# Side-chain choices for a nanobody against 8-oxo-dGTP diphosphatase

The nanobody covers a varied surface of an Actinomycetes 8-oxo-dGTP diphosphatase: an aromatic loop, strands bearing acidic and leucine side chains, and another loop running into a helix.

Target sequence: MTAHHDVAGVPVRGTAVLVGHRLPERRWYPDVWDLPGGHVEPGEDEPAALARELREEVGVVPRGPAPLARLEDGELCLSLRGVRAWDGEPRNLQPHEHDELRCVTAAGLPGLRLAHPACVGVLQRAVAGGG

Starting nanobody: QVQLQESGGGLVQPGGSLRLSCAASGFTFSWYWMSWVRQAPGEGREWVSFILFDDGPPYYADSVKGRFTIARDNVKNTLYLLMDSLKSDDTAVYYCARIYHLSPRPDYWGQGTQVTVSS

The predicted pose of the binder on its target:
């Protein structure tokens, strides 16, 4: 139905969100920051896909991710889920895709060039909402 | 359905200028990165420029940097390429292309518009 069905996690600890810096190895992968996530595979639901992506990319298992935002039209369904608790210590397990993971506060977010369209406000609200 | 329609190409002398437009429909334009790609006769497709969804600086190939300007209008759903100081090497079909930010390449292409730089 849609061309893209994806999930991304917004891992929040205190007043900061964990983001990754894309490794700029291709012309279509500019020097931007993004959230851990990826495609929802056949037979997966969004929580399962997010858990798989977080384990593979960051080495953590999320506990109770919650819906945070959704970008959806006939071409895209991108589900953003807040992650405020997890098991494990975050590590960069996909060094071929990202060269840095960083915790960034709400004050630091406007200084980053983010890959996700229209997501700056969502991320700022996620870190401000605490909780 | 997704549509990308380029216009504004033509024949121009070296040193001249052109403005290309690309009208987009069938998707939420502001959710995608947009790009221009060109193909000269007998050549592969060459990346020219792309622009993210935000107000940050766009990206340019070295061959066009300082001469071309990409811009987008998210109200009119239109992508532009302002081409100045055109050279014979700029002769090509120019394509508007949509980039989904989690993909390594464009997922939709227009039909292209011909730009010919000839004395």
């Amino acid at each position: 139905m849609t061309a893209h069905h994806d999930v991304a996690g917004v891992p929040v600890r205190g007043t900061a969100v964990l983001v990754g810096h894309r490794l700029p190895e291709r012309r279509w992968y500019p020097d931007v920051w993004d959230l851990p996530g990826g495609h929802v595979e056949p037979g997966e639901d969004e929580p399962a896909a997010l858990a798989r992506e977080l384990r593979e990319e960051v080495g953590v298992v999320p506990r109770g991710p919650a819906p945070l935002a959704r970008l959806e039209d006939g071409e895209l369904c991108l589900s953003l889920r807040g992650v405020r608790a997890w098991d494990g210590e975050p590590r960069n397990l996909q060094p071929h895709e990202h060269d840095e993971l960083r915790c960034v506060t709400a004050a630091g977010l406007p200084g980053l060039r983010l890959a996700h369209p229209a997501c700056v406000g969502v991320l700022q609200r996620a870190v401000a909402g605490g909780g | 359905q997704v549509q990308l329609q380029e216009s504004g190409g033509g024949l121009v002398q070296p040193g001249g200028s052109l403005r290309l437009s690309c009208a987009a429909s069938g998707f939420t334009f502001s959710w995608y990165w947009m790009s221009w790609v060109r193909q000269a006769p007998g050549e592969g497709r060459e990346w020219v420029s792309f622009i993210l969804f935000d107000d940050g600086p766009p990206y340019y190939a070295d061959s066009v940097k300082g001469r071309f300007t990409i811009a987008r209008d998210n109200v009119k759903n239109t992508l532009y390429l302002l081409m100045d100081s055109l050279k014979s090497d700029d002769t090509a079909v120019y394509y508007c292309a949509r980039i989904y930010h989690l993909s390594p390449r464009p997922d939709y292409w227009g039909q292209g518009t011909q730009v010919t730089v000839s004395s």

Numbering runs sequentially along each chain, and CDR1 to CDR3 are the nanobody's binding loops. All structures and outcomes here come from computational predictions of the interface, not from measurements.

## 1. Isoleucine in place of Leu52

Would isoleucine in place of CDR2's Leu52 make a stronger or weaker binding candidate?

Stronger, the prediction suggests, and the replacement is kept. Leucine rests against target Arg113, whereas isoleucine only grazes Pro30, Val32 and Pro117. Binder Asp54 loses its salt bridge to Arg113, but binder Trp31 gains target His116 and Ala118, so the benefit may be indirect.

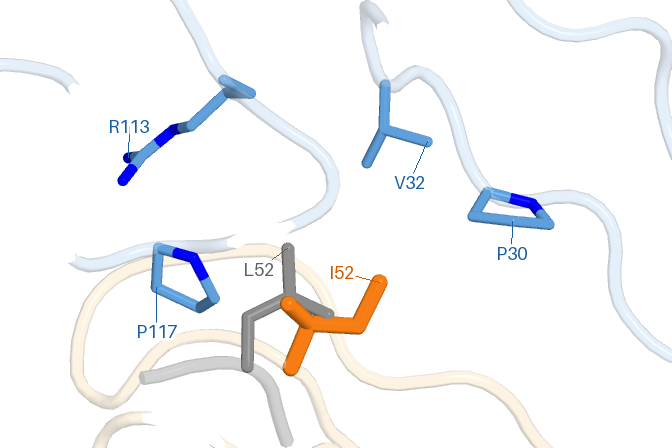
Isoleucine (orange) replaces Leu52 (gray) near target Pro30, Val32, Arg113 and Pro117 (blue). These views use one predicted model apiece and draw its polar contacts as dashes; some don't hold up in repeat predictions, and the text doesn't count them.

## 2. Histidine in place of Phe53

Does histidine in place of CDR2's Phe53 outperform the best design so far?

No, they are predicted to bind alike, so phenylalanine stays. It touches target Val32, Arg113 and Pro117. Histidine lies along Ala115 to Pro117 and hydrogen-bonds to the backbone of Leu114 and His116, apparently an even trade.

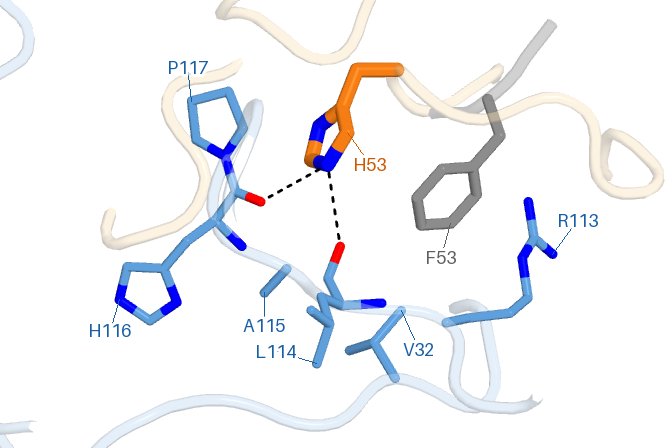
Histidine replaces Phe53 near target Val32 and Arg113 through Pro117.

## 3. Proline in place of His101

Does proline in place of CDR3's His101 help the nanobody stick?

No, predicted binding is far worse. Histidine contacts target Ala115 and His116 while its backbone hydrogen-bonds to Arg22. Proline removes the imidazole ring and constrains the backbone, but this design has no reliable placement to show what goes missing.

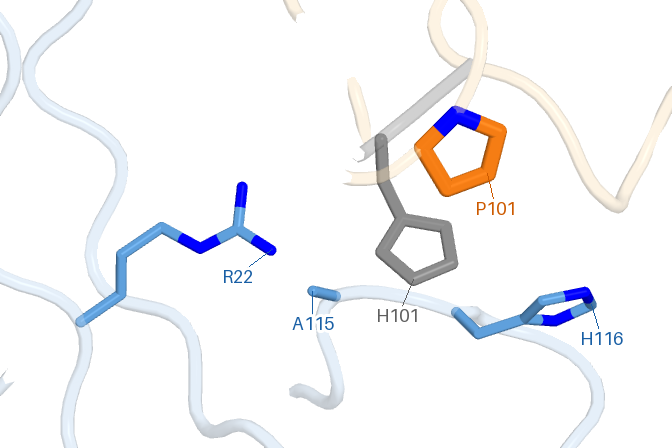
Proline replaces His101, overlaid on the earlier pose beside target Arg22, Ala115 and His116.

## 4. Valine in place of Trp33

Would valine in place of CDR1's Trp33 strengthen or weaken binding?

Weaken it, by prediction, so valine is dropped. Tryptophan lies against target Arg22, Pro30 and Ala115 and hydrogen-bonds to Ala115's backbone. Valine instead meets target Tyr29 through packing and a backbone hydrogen bond, which seemingly fails to compensate.

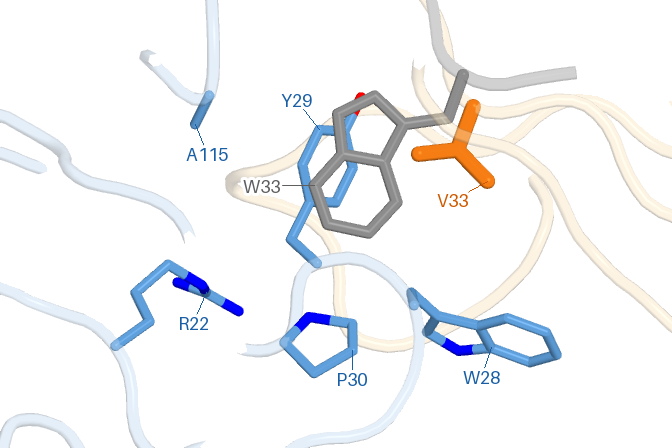
Valine replaces Trp33 near target Arg22, Tyr29, Pro30 and Ala115.

## 5. Leucine in place of His101

Does leucine in place of the binder's His101 beat the best design so far?

No, it is predicted to underperform badly, with no dependable docking arrangement. Hydrophobic bulk alone seems a poor substitute for histidine's flat, polar ring against target Ala115 and His116.

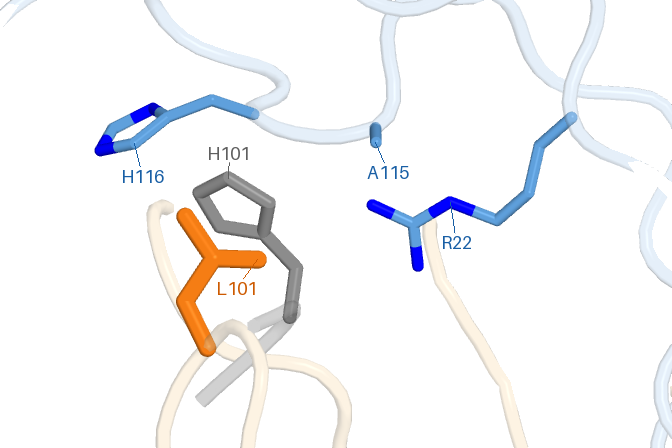
Leucine replaces His101, overlaid on the earlier pose beside target Arg22, Ala115 and His116.

## 6. Alanine in place of His101

Does the nanobody hold on better with alanine in place of its His101?

No, modelled binding is much worse and the pose uncertain, so histidine stays. Alanine is unlikely to crowd anything, which suggests that the trouble is losing histidine's fit against target Ala115 and His116.

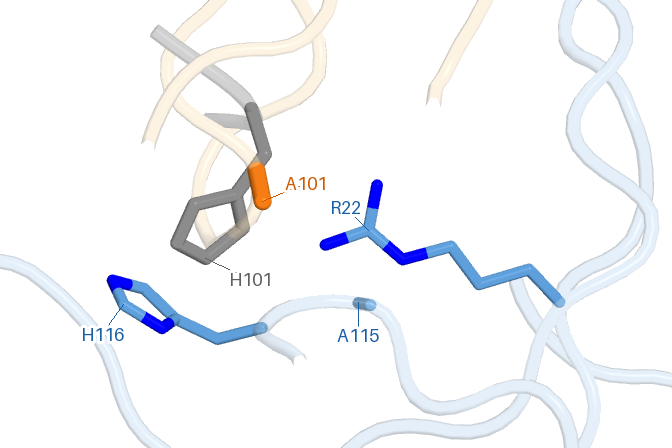
Alanine replaces His101 near target Arg22, Ala115 and His116.

## 7. Methionine in place of Tyr100

Would methionine in place of CDR3's Tyr100 give a stronger or weaker candidate?

Far weaker, as computed, and it is set aside. Tyrosine contacts target His4, Asp6 and Leu76 and hydrogen-bonds to Asp6. Flexible methionine lacks both ring and hydroxyl, and without a trustworthy pose either loss could be responsible.

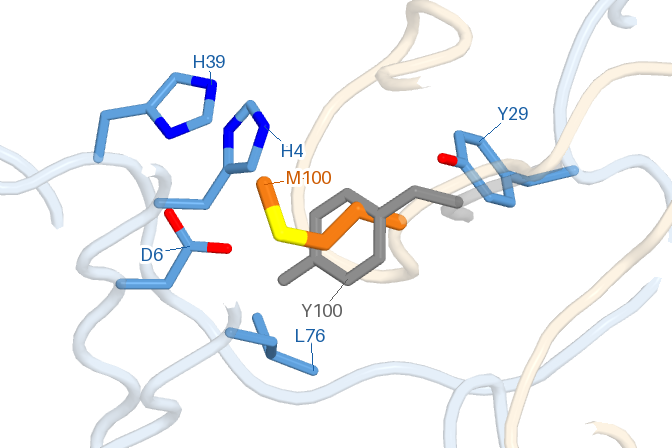
Methionine replaces Tyr100 near target His4, Asp6 and Leu76.

## 8. Glycine in place of Trp33

Does glycine in place of CDR1's Trp33 outperform the best design so far?

Yes, by a wide predicted margin, and it is carried forward. Tryptophan's contacts with target Arg22, Pro30 and Ala115 give way to a backbone hydrogen bond to Tyr29. Binder Tyr32, Ser35 and Phe50 gain contacts with target Asp73, Trp28 and Tyr29, respectively, although binder Tyr100 loses its bond to Asp6.

Valine also bonds to Tyr29 yet fares worse, so that bond alone is no explanation. Perhaps having no side chain lets the surrounding residues settle more comfortably.

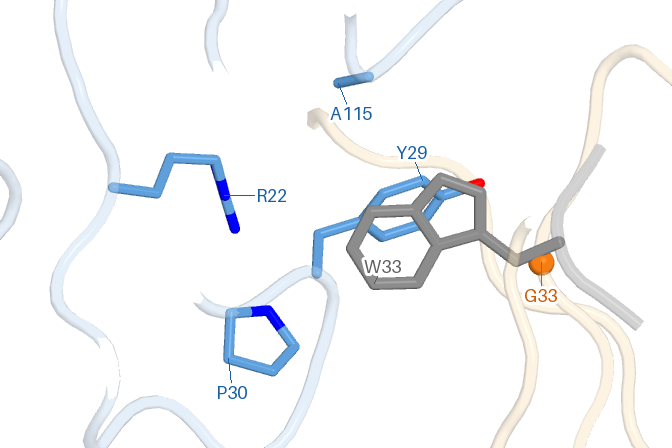
Glycine replaces Trp33 near target Arg22, Tyr29, Pro30 and Ala115.

## 9. Aspartate in place of Ser35

Does aspartate in place of CDR1's Ser35 improve the nanobody's grip?

No, predicted binding stays roughly where it was, and serine remains. Both touch target Trp28. Aspartate adds a hydrogen bond to it, but binder Trp47 loses its contact there, possibly cancelling the gain.

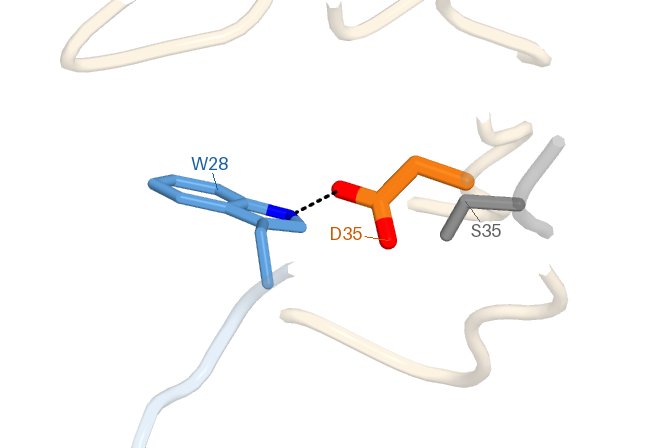
Aspartate replaces Ser35 beside target Trp28.

## 10. Asparagine in place of His101

Is a design with asparagine in place of CDR3's His101 stronger or weaker?

Much weaker in predicted binding, so histidine stays. Histidine now meets target Tyr29, Ala115 and His116, while asparagine misses His116. An amide can mimic some of histidine's hydrogen bonding, so the ring itself probably matters.

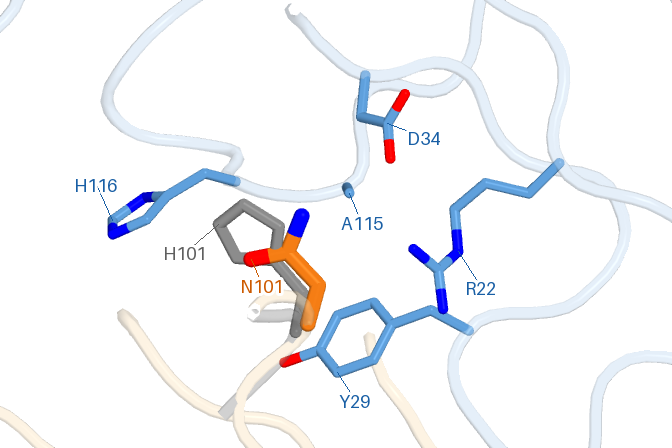
Asparagine replaces His101 near target Tyr29, Ala115 and His116.

## 11. Lysine in place of Arg105

Does lysine in place of CDR3's Arg105 surpass the best design so far?

Yes, it is predicted to bind better, and lysine is adopted. Both side chains are positive and merely brush target Trp28. The contacts do not explain the gain.

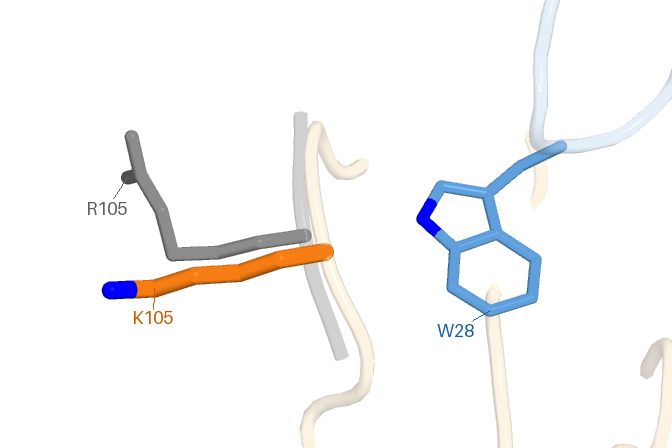
Lysine replaces Arg105 near target Trp28.

## 12. Leucine in place of Ile99

Does leucine in place of CDR3's Ile99 make the binder stick better?

No, computed binding worsens, and isoleucine is retained. Both nestle against target Trp28 and Tyr29, with a backbone hydrogen bond to Tyr29. With leucine, however, binder Ser35 loses Trp28 and binder Phe50 trades Tyr29 for Arg27. Moving the side chain's branch point may disturb neighboring packing.

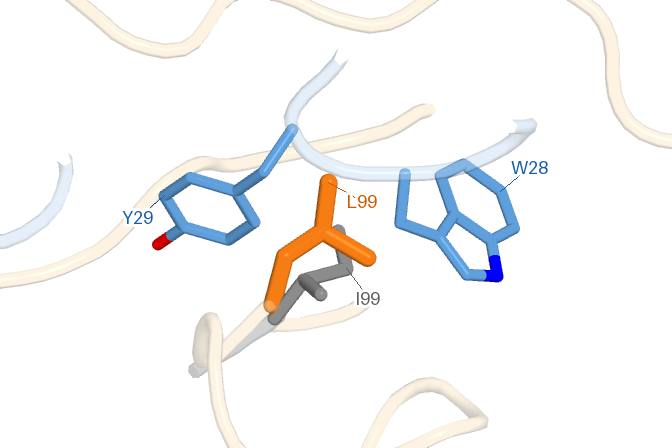
Leucine replaces Ile99 beside target Trp28 and Tyr29.

## 13. Tyrosine in place of Ser103

Would tyrosine in place of CDR3's Ser103 make a stronger or weaker binder?

Weaker, the prediction indicates, so serine stays. Serine scarcely reaches target His4, while tyrosine packs against and hydrogen-bonds to His4, Asp6 and His39. Elsewhere, binder Thr28 loses a hydrogen bond to target Asp73, and binder Tyr32 leaves target Leu76. Those losses may outweigh the added contacts.

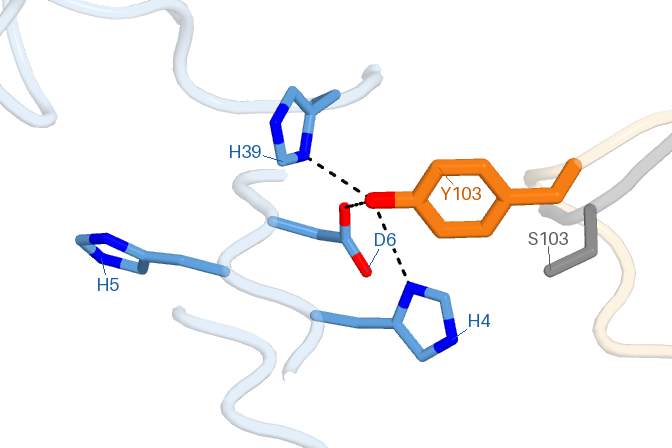
Tyrosine replaces Ser103 near target His4, Asp6 and His39.

## 14. Phenylalanine in place of Tyr100

Does phenylalanine in place of the binder's Tyr100 outperform the best design so far?

No, their modelled binding is similar, and tyrosine remains. Tyrosine now leans only on target Leu76, and phenylalanine adds Leu78 and His116. With the bond to Asp6 already gone, the hydroxyl appears dispensable.

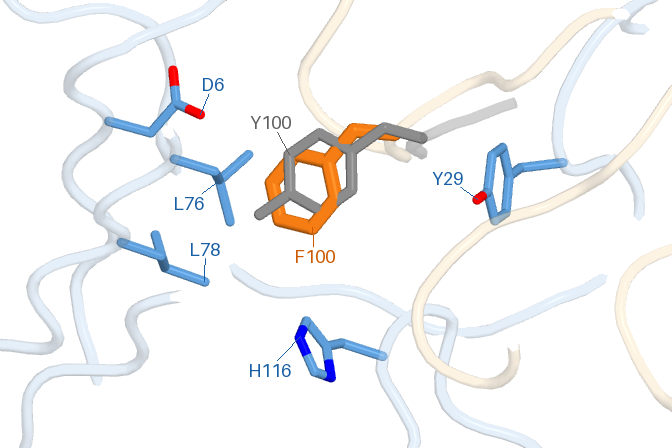
Phenylalanine replaces Tyr100 near target Leu76, Leu78 and His116.

## 15. Arginine in place of Tyr100

Does arginine in place of the binder's Tyr100 tighten binding?

No, it is expected to bind far worse and is discarded. Arginine keeps target Leu76, hydrogen-bonds to His4 and forms a salt bridge with Asp6, but binder His101 loses target His116. Taken with methionine and phenylalanine, this suggests that an aromatic ring matters more here than charge pairing.

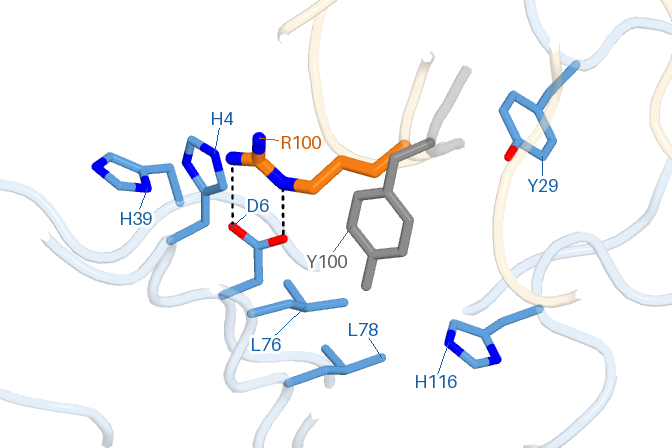
Arginine replaces Tyr100 near target His4, Asp6, Leu76 and His116.

## 16. Asparagine in place of Trp31

Would asparagine in place of CDR1's Trp31 yield a stronger or weaker candidate?

Far weaker, by prediction, so tryptophan stays. Its broad indole spans target Leu71, Glu72, Asp73, His116 and Ala118. Asparagine reaches only His116 and is probably too small to bridge strand and helix.

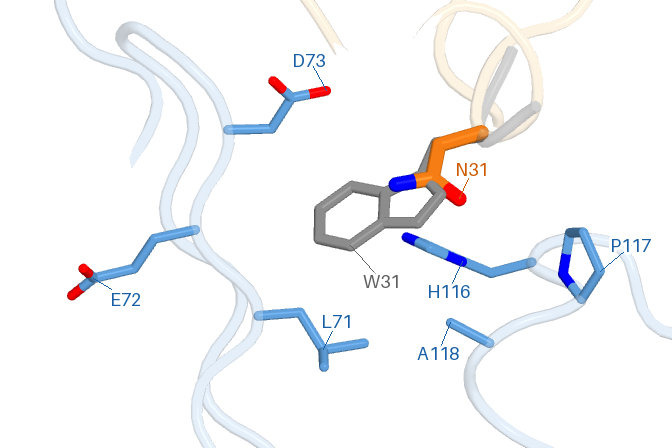
Asparagine replaces Trp31 near target Leu71 through Asp73 and His116 through Ala118.

## 17. Phenylalanine in place of Leu102

Does phenylalanine in place of CDR3's Leu102 beat the best design so far?

No, they are predicted to perform alike, and leucine is kept. Both touch target Asp6, and phenylalanine extends to Gly37, Gly38 and Leu78. There seems to be room for a ring but little reward.

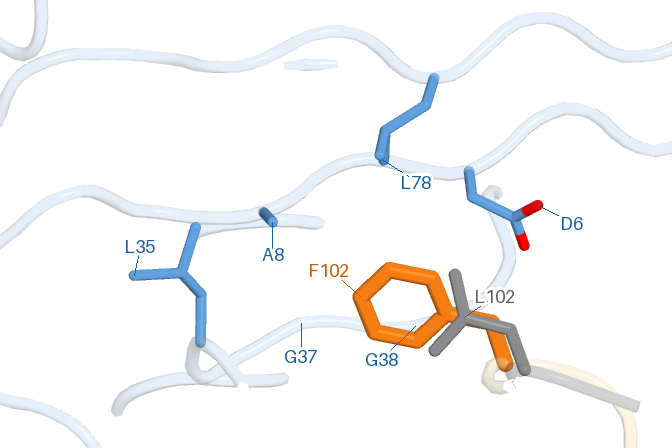
Phenylalanine replaces Leu102 near target Asp6, Gly37, Gly38 and Leu78.

## 18. Asparagine in place of Phe53

Does asparagine in place of CDR2's Phe53 help the binder hold on?

No, predicted binding is worse, so phenylalanine stays. Its packing against target Val32 and Arg113 gives way to a glancing contact with Pro117, and binder Tyr32 loses target Asp73 and Leu76. Since histidine is tolerated in an earlier design, a flat ring may be what counts.

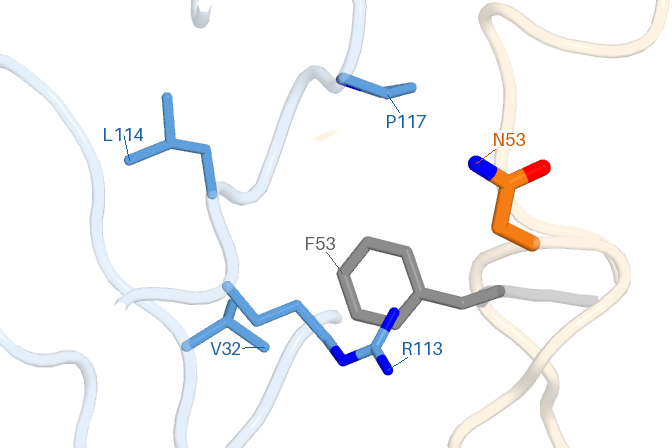
Asparagine replaces Phe53 near target Val32, Arg113 and Pro117.

## What this target wants from a binder

Design 11 ranks best overall, combining isoleucine in place of Leu52, glycine in place of Trp33 and lysine in place of Arg105. Its interface is confidently modelled, and its predicted binding is far better than the starting nanobody's.

Final sequence: QVQLQESGGGLVQPGGSLRLSCAASGFTFSWYGMSWVRQAPGEGREWVSFIIFDDGPPYYADSVKGRFTIARDNVKNTLYLLMDSLKSDDTAVYYCARIYHLSPKPDYWGQGTQVTVSS

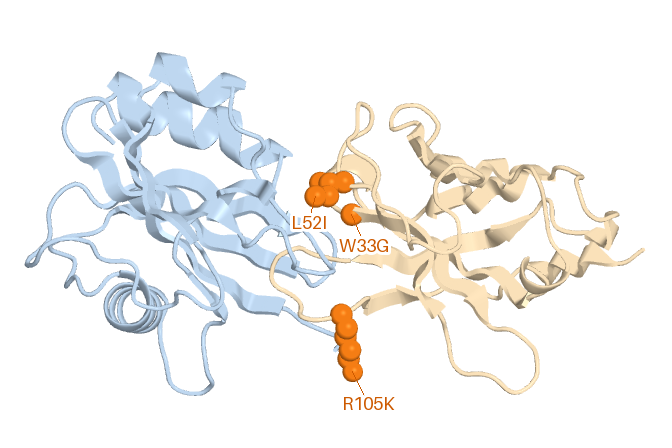
The final complex shows the target in pale blue and the binder in pale orange, with changed side chains as orange spheres.

The predictions favor a binder that wraps target Trp28 and Tyr29. Binder Gly33 and Ile99 supply backbone hydrogen bonds to Tyr29, while Ser35, Trp47, Phe50, Ile52 and Pro106 pack around the pair. Glycine is preferred to tryptophan or valine at 33, isoleucine to leucine at 52 and 99, and, for unclear reasons, lysine to arginine at 105.

Elsewhere they favor rings on the binder: tryptophan at 31 between strand and helix, histidine at 101 against target Ala115 and His116, tyrosine or phenylalanine at 100 against target Leu76, and phenylalanine or histidine at 53. Polar contacts complete the modelled interface, with binder Thr28 and Tyr32 bonding to target Asp73, and binder Asp55 pairing with target Arg113.

The predictions argue against removing those rings or putting tyrosine at 103, and show no clear benefit from aspartate at 35 or phenylalanine at 102. An added hydrogen bond or salt bridge has to be weighed against the contacts lost elsewhere.